# Design review of a nanobody against a PqqD family protein

## The starting design and how it sat

The starting design was a 123-residue nanobody (VHH) directed at an HPr-rel-A system PqqD family protein from Burkholderiales. All structures and binding effects described here were computed, and experiments would be needed to confirm them.

Target sequence: MQYAFNSSRFALRGWIGHGGVVYDDADSALYEVSESAFQLLSLLKDRVNHSPDQSGQTTAQTAAHLAGLLIGETPEDTDIALVSSVLDDLRTMGVVTCRSA

Starting nanobody: EVQLVESGGGLVQPGGSLTLSCAASGFTVSSYPMAWYRQAPGKKRELVAYILRSGGTGYMDSVKGRFTISRDNAKNSVYLQMNSLRAEDTAVYYCAKMPLIDMYERHHTDSYWGQGTLVTVSS

Predicted starting complex, target first:
């Protein structure tokens, strides 16, 4: 599973250490995201430079790689499960998309 | 049970003022982002103003400087102060509990809406 921020429909605004908001331009909906969720979404939004390089993998797209980036070390299974759960919520809302590798 | 009850709507002249109130029950207003939306006849419902858990606020461009959202945690209520009202502000105004996304706590993912209160700006 590889994840991406749905930048064609949503805007992310916020500050490191403070969290932020996600704005749905299509439905005029707004969500508050906590500091940790903002960090996750920021990583997804910033990964664009890795996807187009045709390396066959980007380290920022999978739940395991994202979990590692968030904690700064090799993630435990519980860290990966936590990140996967948040990504599933965001995917259900349309804020994040996913594809099979 | 989550309930939101809006009040304070009415008929007002252009340039006038109204204060809308939203009494919440079934949850604590300071624990969730809250918003005011409005819907004019024949138009889509649109975001007017929001207030985050931190107290941070935002407004649509057409109401900036005229409307103020606020929260009273002791009364578990949210308010919209509307000044310098214009005919284009005529709408049903809705209070809403907005979704909150957090990695460690799963908060409510659905929006909850009040019944609305009608504001008519007419000369």
């Amino acid at each position: 599973m590889q994840y991406a921020f749905n930048s064609s429909r949503f805007a992310l605004r916020g500050w490191i250490g403070h969290g932020g908001v996600v704005y749905d331009d299509a439905d005029s909906a707004l969500y508050e995201v906590s500091e940790s969720a903002f960090q996750l979404l920021s990583l997804l939004k910033d990964r664009v430079n890795h996807s187009p390089d045709q390396s066959g993998q980007t380290t920022a797209q999978t739940a395991a790689h994202l979990a590692g980036l968030l904690i700064g070390e090799t993630p435990e299974d519980t860290d990966i499960a936590l990140v996967s759960s948040v990504l599933d919520d965001l995917r259900t809302m349309g804020v994040v998309t996913c594809r099979s590798a | 049970e989550v309930q939101l009850v809006e009040s304070g709507g009415g008929l007002v002249q252009p340039g006038g003022s109204l204060t809308l109130s939203c009494a919440a029950s079934g949850f604590t207003v300071s624990s969730y982002p809250m918003a005011w939306y409005r819907q004019a006849p024949g138009k889509k419902r649109e975001l007017v103003a929001y207030i985050l858990r931190s107290g941070g606020t935002g407004y649509m461009d057409s109401v900036k400087g005229r409307f103020t959202i606020s929260r009273d945690n002791a009364k578990n209520s949210v308010y919209l102060q509307m000044n310098s009202l214009r005919a284009e502000d005529t709408a049903v105004y809705y209070c809403a509990k907005m979704p909150l996304i957090d990695m460690y706590e799963r908060h409510h993912t659905d929006s909850y809406w009040g019944q609305g209160t009608l504001v008519t700006v007419s000369s």

Numbering runs sequentially along each chain and follows no antibody scheme.

In the model, the binder's CDR3 lay along a target strand, with P99 and I101 hydrogen bonding to the backbone of the target's E32 to S34 segment. Further along the loop, binder M103, Y104 and R106 reached the target's helices, where R106 formed a salt bridge with target D89. CDR1, CDR2 and nearby framework residues covered a strand surface made up of target V21, Y23, S28, L30 and E32.

Each variant was made from the best design so far, called the reference, and was compared with it.

## CDR3 between the strand and the helices

The I101Q replacement put a polar amide where the binder's isoleucine had rested against target V33, L90 and M93. In this variant, predicted recognition of the target was far poorer than in the reference. No reliable binding pose emerged. Those target side chains form a hydrophobic patch, which probably could not compensate glutamine for the water it would shed on burial.

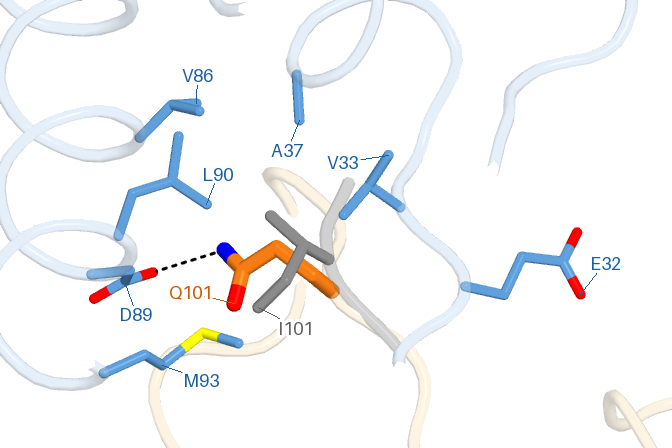
Binder I101Q beside target V33, L90 and M93, with the old side chain in gray, the new one in orange and target residues in blue. Here and below, any dashes link polar atoms that lie close in one sampled model; the discussion ignores those that don't recur across predictions.

D102G removed the neighbouring binder side chain, which had touched target S34 and hydrogen bonded to it. All told, the variant was predicted to bind more weakly. It could not be placed on the target with confidence. Loss of the carboxylate that partnered the serine is a plausible cause, and glycine may also have loosened the loop.

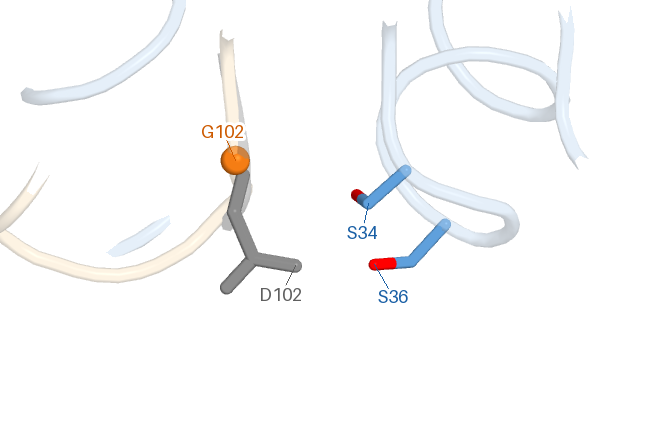
Binder D102G with target S34 and S36.

I101T exchanged the isoleucine lying on target V33, L90 and M93 for a smaller residue with similar branching. Its computed effect was to reduce binding sharply. The model settled on no dependable arrangement. Threonine is shorter than isoleucine and carries a hydroxyl, so branching alone apparently could not stand in for the missing nonpolar surface. The starting design remained the reference.

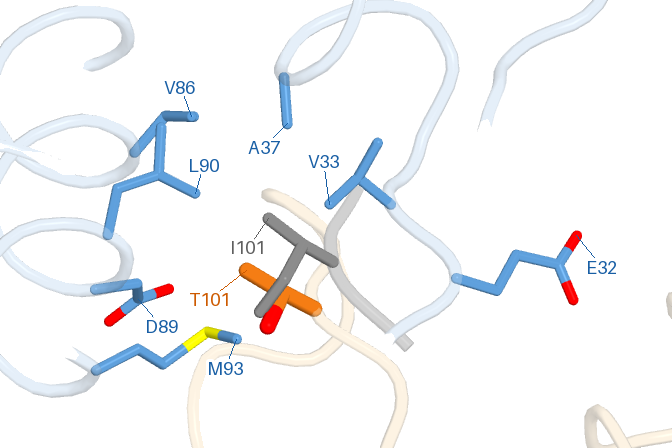
Binder I101T among target V33, A37, L90 and M93.

## CDR1 and CDR3 along the target strand

P33L replaced a CDR1 proline whose only target partner had been E32. This replacement was expected to raise affinity, and it was carried forward. Leucine kept the contact with target E32 and also reached target L30, although binder L52 lost touch with target V21. The longer aliphatic side chain probably covered hydrophobic surface that the compact proline ring had left open.

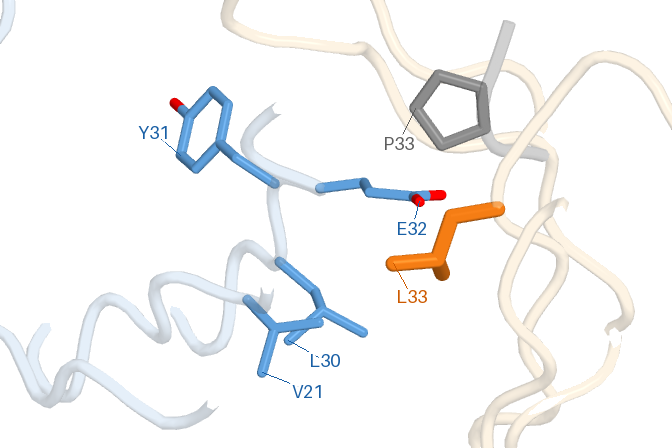
Binder P33L beside target V21, L30, Y31 and E32.

L33K put a positive charge where the new leucine met target L30 and E32. As a variant of the reference, it was a much weaker binder in the prediction. Its position on the target was uncertain. Although lysine can pair with a glutamate such as target E32, the cost of holding a charge against the adjoining nonpolar surface probably outweighed any such attraction.

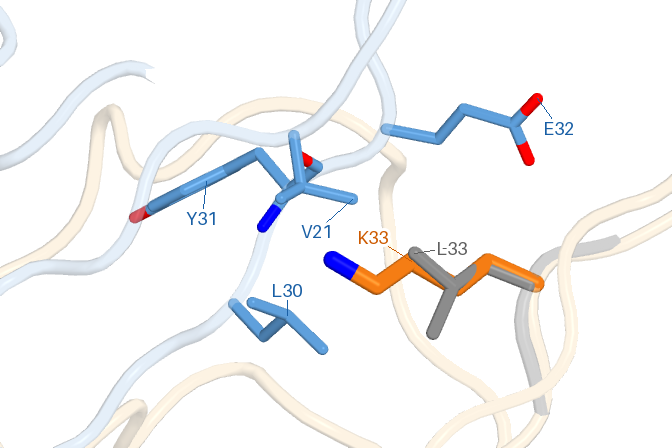
Binder L33K laid onto the earlier design's pose, with target V21, L30, Y31 and E32.

I101M offered an unbranched hydrophobic side chain in place of the isoleucine, which in this reference touched target Y31 as well as V33, L90 and M93. Under this variant, the modelled interaction was strongly disfavoured. No trustworthy complex was obtained. Taken with the glutamine and threonine results, this suggested that the site needed isoleucine's shape as well as its nonpolar character. Methionine is longer and has more flexibility to lose on binding.

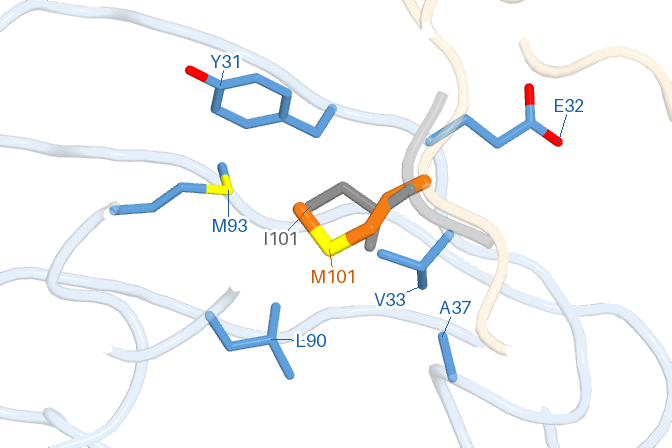
Binder I101M with target Y31, V33, L90 and M93.

## CDR2 and CDR1 over the strand surface

G56W placed a large indole ring at a CDR2 position that had made no consistent contact with the target. Predicted recognition improved, and the variant became the reference, now carrying P33L and G56W. The tryptophan lay against target W15 and H18. Binder L52 also gained contact with target G20 and V21, and binder L33 with target Y31. The benefit likely came from extending the interface onto aromatic surface, perhaps helped by closer seating of the neighbouring residues.

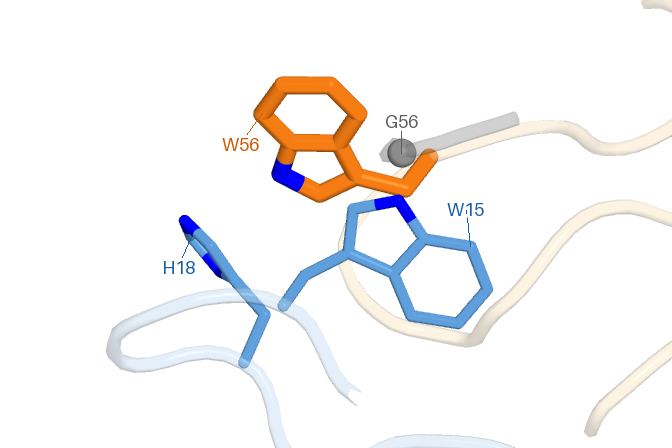
Binder G56W with target W15 and H18.

L33H introduced a polar ring where the binder's leucine now sat among target V21, L30, Y31 and E32. Overall, the variant was computed to bind far more weakly. The prediction gave no firm pose from which to read contacts. Histidine is flat and needs hydrogen bonding partners, so it was probably a poor match for a site that had suited an aliphatic side chain.

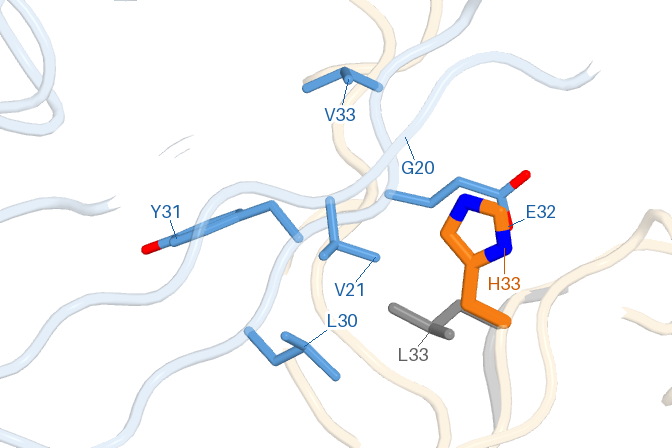
Binder L33H laid onto the earlier design's pose, near target V21, L30, Y31 and E32.

## The CDR3 residues flanking binder I101

P99Y replaced the binder proline that rested on target Y31 and shared a backbone hydrogen bond with target E32. In essence, it cut predicted binding severely. The variant found no convincing placement. Proline restricts the backbone and may have held CDR3 in shape for pairing with the target strand, whereas tyrosine would release that restraint and add considerable bulk.

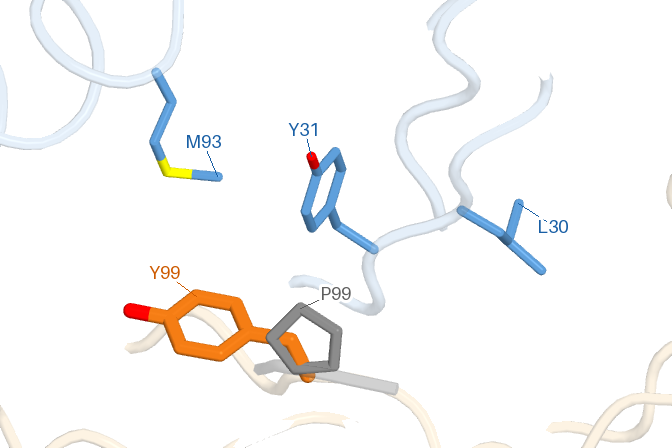
Binder P99Y beside target L30, Y31 and M93.

D102Y put an aromatic ring in place of the aspartate, which by then hydrogen bonded to target S34 and S36. The replacement was expected to lower affinity greatly. The bound geometry was left unresolved. Like glycine, tyrosine lacks the carboxylate, and its own hydroxyl probably lay too far out to serve these serines. The ring may have crowded them as well.

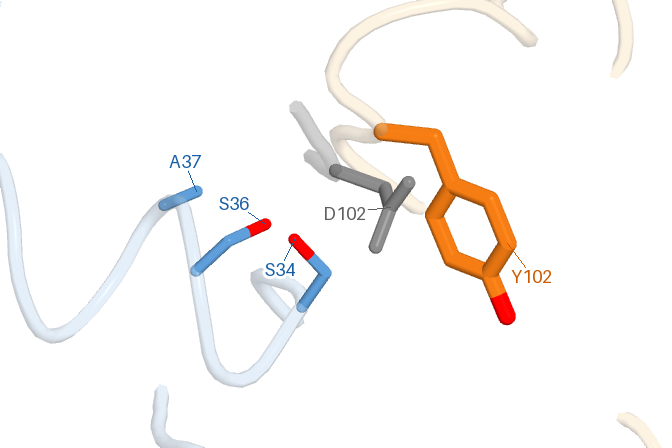
Binder D102Y with target S34, S36 and A37.

P99I exchanged the proline next to target Y31 and E32 for a branched aliphatic residue. Relative to the reference, it was modelled as a far weaker binder. Yet isoleucine kept the contact with target Y31 and the backbone bond to E32, and added target M93. Binder R106 gained contacts with target S85 and V86, while binder L33 lost target Y31 and binder L52 lost target G20. These shifts did not explain so large a drop. A role for proline in shaping the loop would fit both replacements tried here, and P99 stayed.

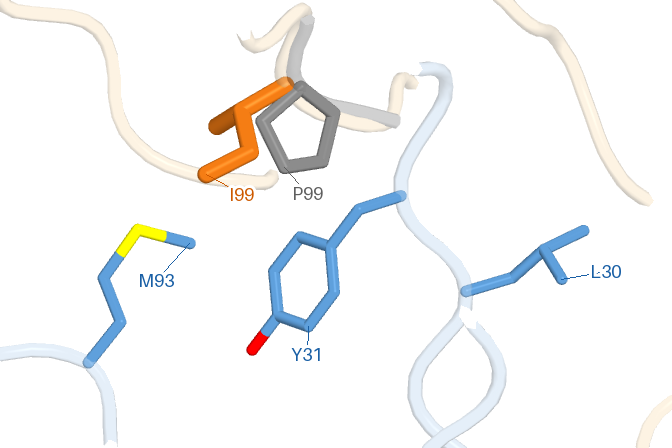
Binder P99I beside target L30, Y31 and M93.

## CDR1 and CDR2 near target E32 and H18

R53K kept the positive charge of a CDR2 arginine that lay against target E32 and held it through a salt bridge and a backbone hydrogen bond. Under this variant, the predicted interaction was essentially unaffected, and arginine was retained. Lysine still touched target E32 but made neither polar link. Binder L33 gained a backbone hydrogen bond to that glutamate, binder L52 lost contact with it, and binder R106 reached target V86. Either the salt bridge contributed little or the rearrangement made up for it.

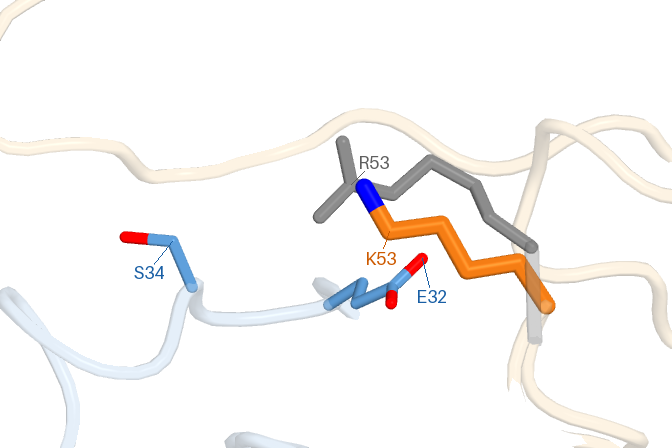
Binder R53K with target E32 and S34.

L33W brought the largest side chain to the leucine's place among target V21, L30, Y31 and E32. In this variant, computed recognition was much poorer than in the reference. No binding mode could be assigned with confidence. Tryptophan is largely hydrophobic, so size and shape were the likelier problem. Leucine had now outranked proline, lysine, histidine and tryptophan, which pointed to a preference for a medium-sized aliphatic group.

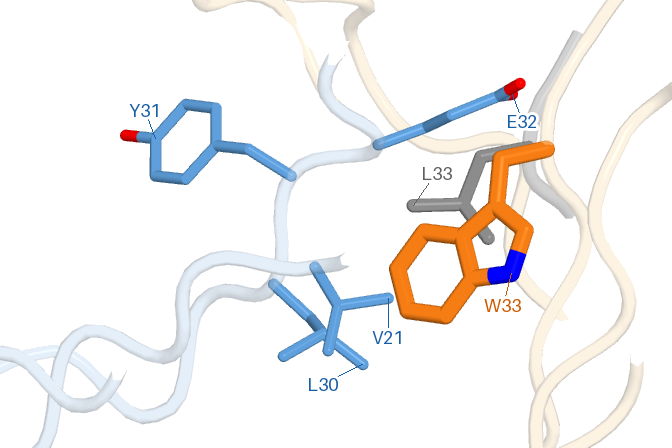
Binder L33W laid onto the earlier design's pose, with target V21, L30, Y31 and E32.

S54Y enlarged a CDR2 serine that touched target H18 in the reference. All told, the variant was predicted to bind more strongly, and S54Y joined P33L and G56W in the new reference. Tyrosine had the same partner, and its ring may have covered the histidine more fully.

Hydrogen bonds involving backbone atoms also shifted. They formed between binder Y37 and target L30, binder L47 and target S28, and binder T57 and target R13. They disappeared between binder K44 and target A26 and between binder R53 and target E32, and binder L52 also lost contact with that glutamate. Some of the gain may therefore have come from a wider adjustment in how the nanobody sat.

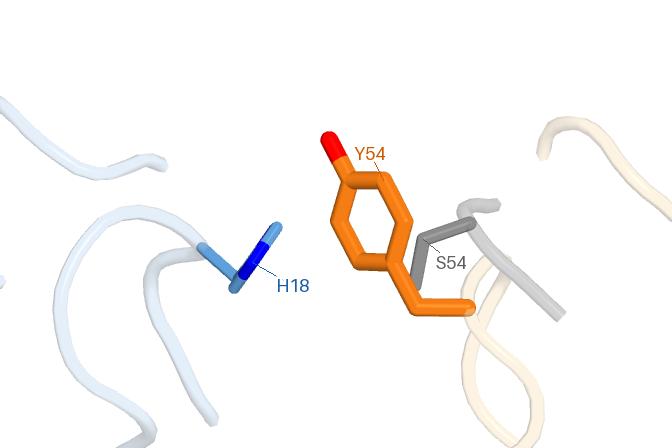
Binder S54Y beside target H18.

## CDR3 against the helices

D102A trimmed the aspartate that bonded to target S34 and S36 down to a methyl group. Its basic effect was to reduce predicted binding. Alanine only grazed target S34, A37 and V86. Binder R106 also lost its hold on target S85 and its salt bridge with target D89, while binder H107 gained a hydrogen bond to that aspartate. Since glycine, tyrosine and alanine all fell short, D102 probably anchored this part of the loop through the target's serines.

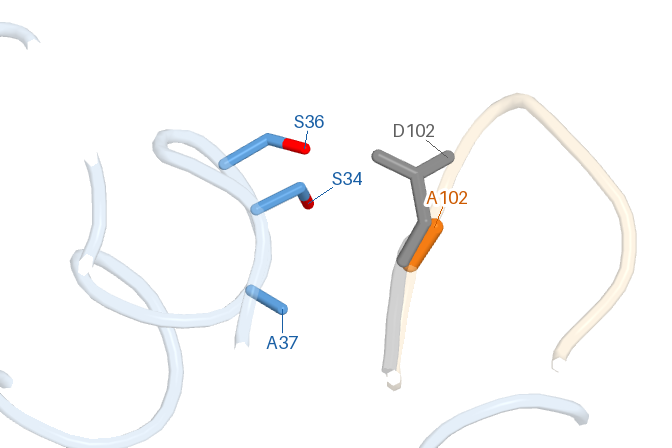
Binder D102A with target S34, S36 and A37.

M103L shortened a binder side chain that spread across target S36, L40, L70 and V86. The replacement was expected to leave affinity roughly intact, and it was not adopted. Leucine preserved the backbone hydrogen bond to target S36 and the packing against S36 and V86, but no longer reached L40 or L70. Those contacts perhaps added little, or leucine's lower flexibility offset their loss.

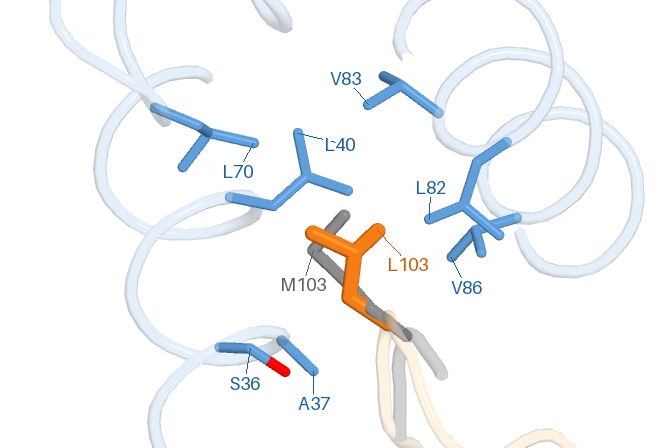
Binder M103L among target S36, L40, L70 and V86.

## CDR2 beside target W15

L52M substituted a longer, more flexible chain for the binder leucine lying on target W15, G20 and V21. As a variant of the reference, it was about equally effective in the prediction, so leucine stayed. Methionine kept those partners and added target E32. The extra contact brought no evident benefit, possibly because a nonpolar chain gains little from brushing a glutamate.

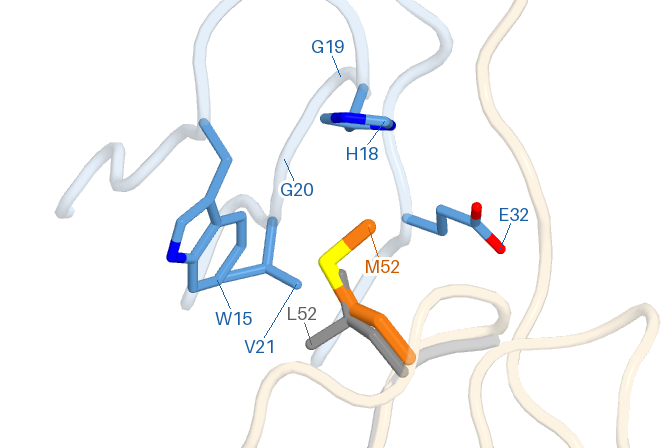
Binder L52M with target W15, G20, V21 and E32.

L52V shortened the same leucine over target W15, G20 and V21. Under this variant, the modelled interaction was largely unchanged, and the reference stood. Valine touched only target W15, while binder R53 regained packing against target E32. With both longer and shorter hydrophobic residues tolerated, exact fit seemed to matter little here.

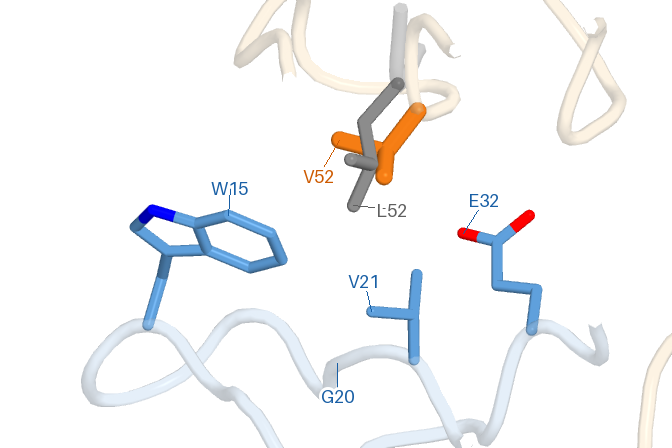
Binder L52V with target W15, G20, V21 and E32.

## The whole interface

The best design overall carried P33L, S54Y and G56W. It ranked far above the starting design in predicted binding, and its interface was modelled with moderate confidence.

Final nanobody: EVQLVESGGGLVQPGGSLTLSCAASGFTVSSYLMAWYRQAPGKKRELVAYILRYGWTGYMDSVKGRFTISRDNAKNSVYLQMNSLRAEDTAVYYCAKMPLIDMYERHHTDSYWGQGTLVTVSS

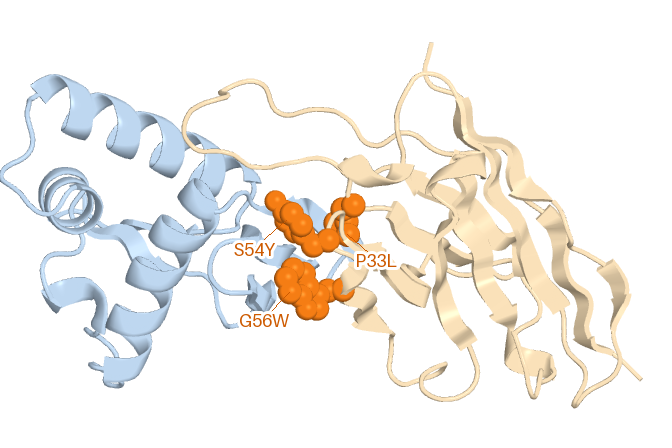
The final complex, with the target in pale blue, the binder in pale orange and the side chains from P33L, S54Y and G56W as orange spheres.

The predictions favoured a binder that paired its CDR3 backbone with the target's E32 to S34 segment, using proline at binder position 99, isoleucine at 101 against target V33, L90 and M93, and aspartate at 102 for target S34 and S36. On the strand surface, they favoured leucine at binder position 33 and aromatic residues at 54 and 56, with tyrosine on target H18 and tryptophan on target W15 and H18. There was more latitude at binder positions 52 and 103, which accepted other hydrophobic residues, and at 53, which accepted lysine.

The predictions argued against charged, polar or bulky aromatic side chains at binder position 33, and against giving up the proline at 99 or the carboxylate at 102. At 101, they disfavoured polar residues and even the hydrophobic methionine.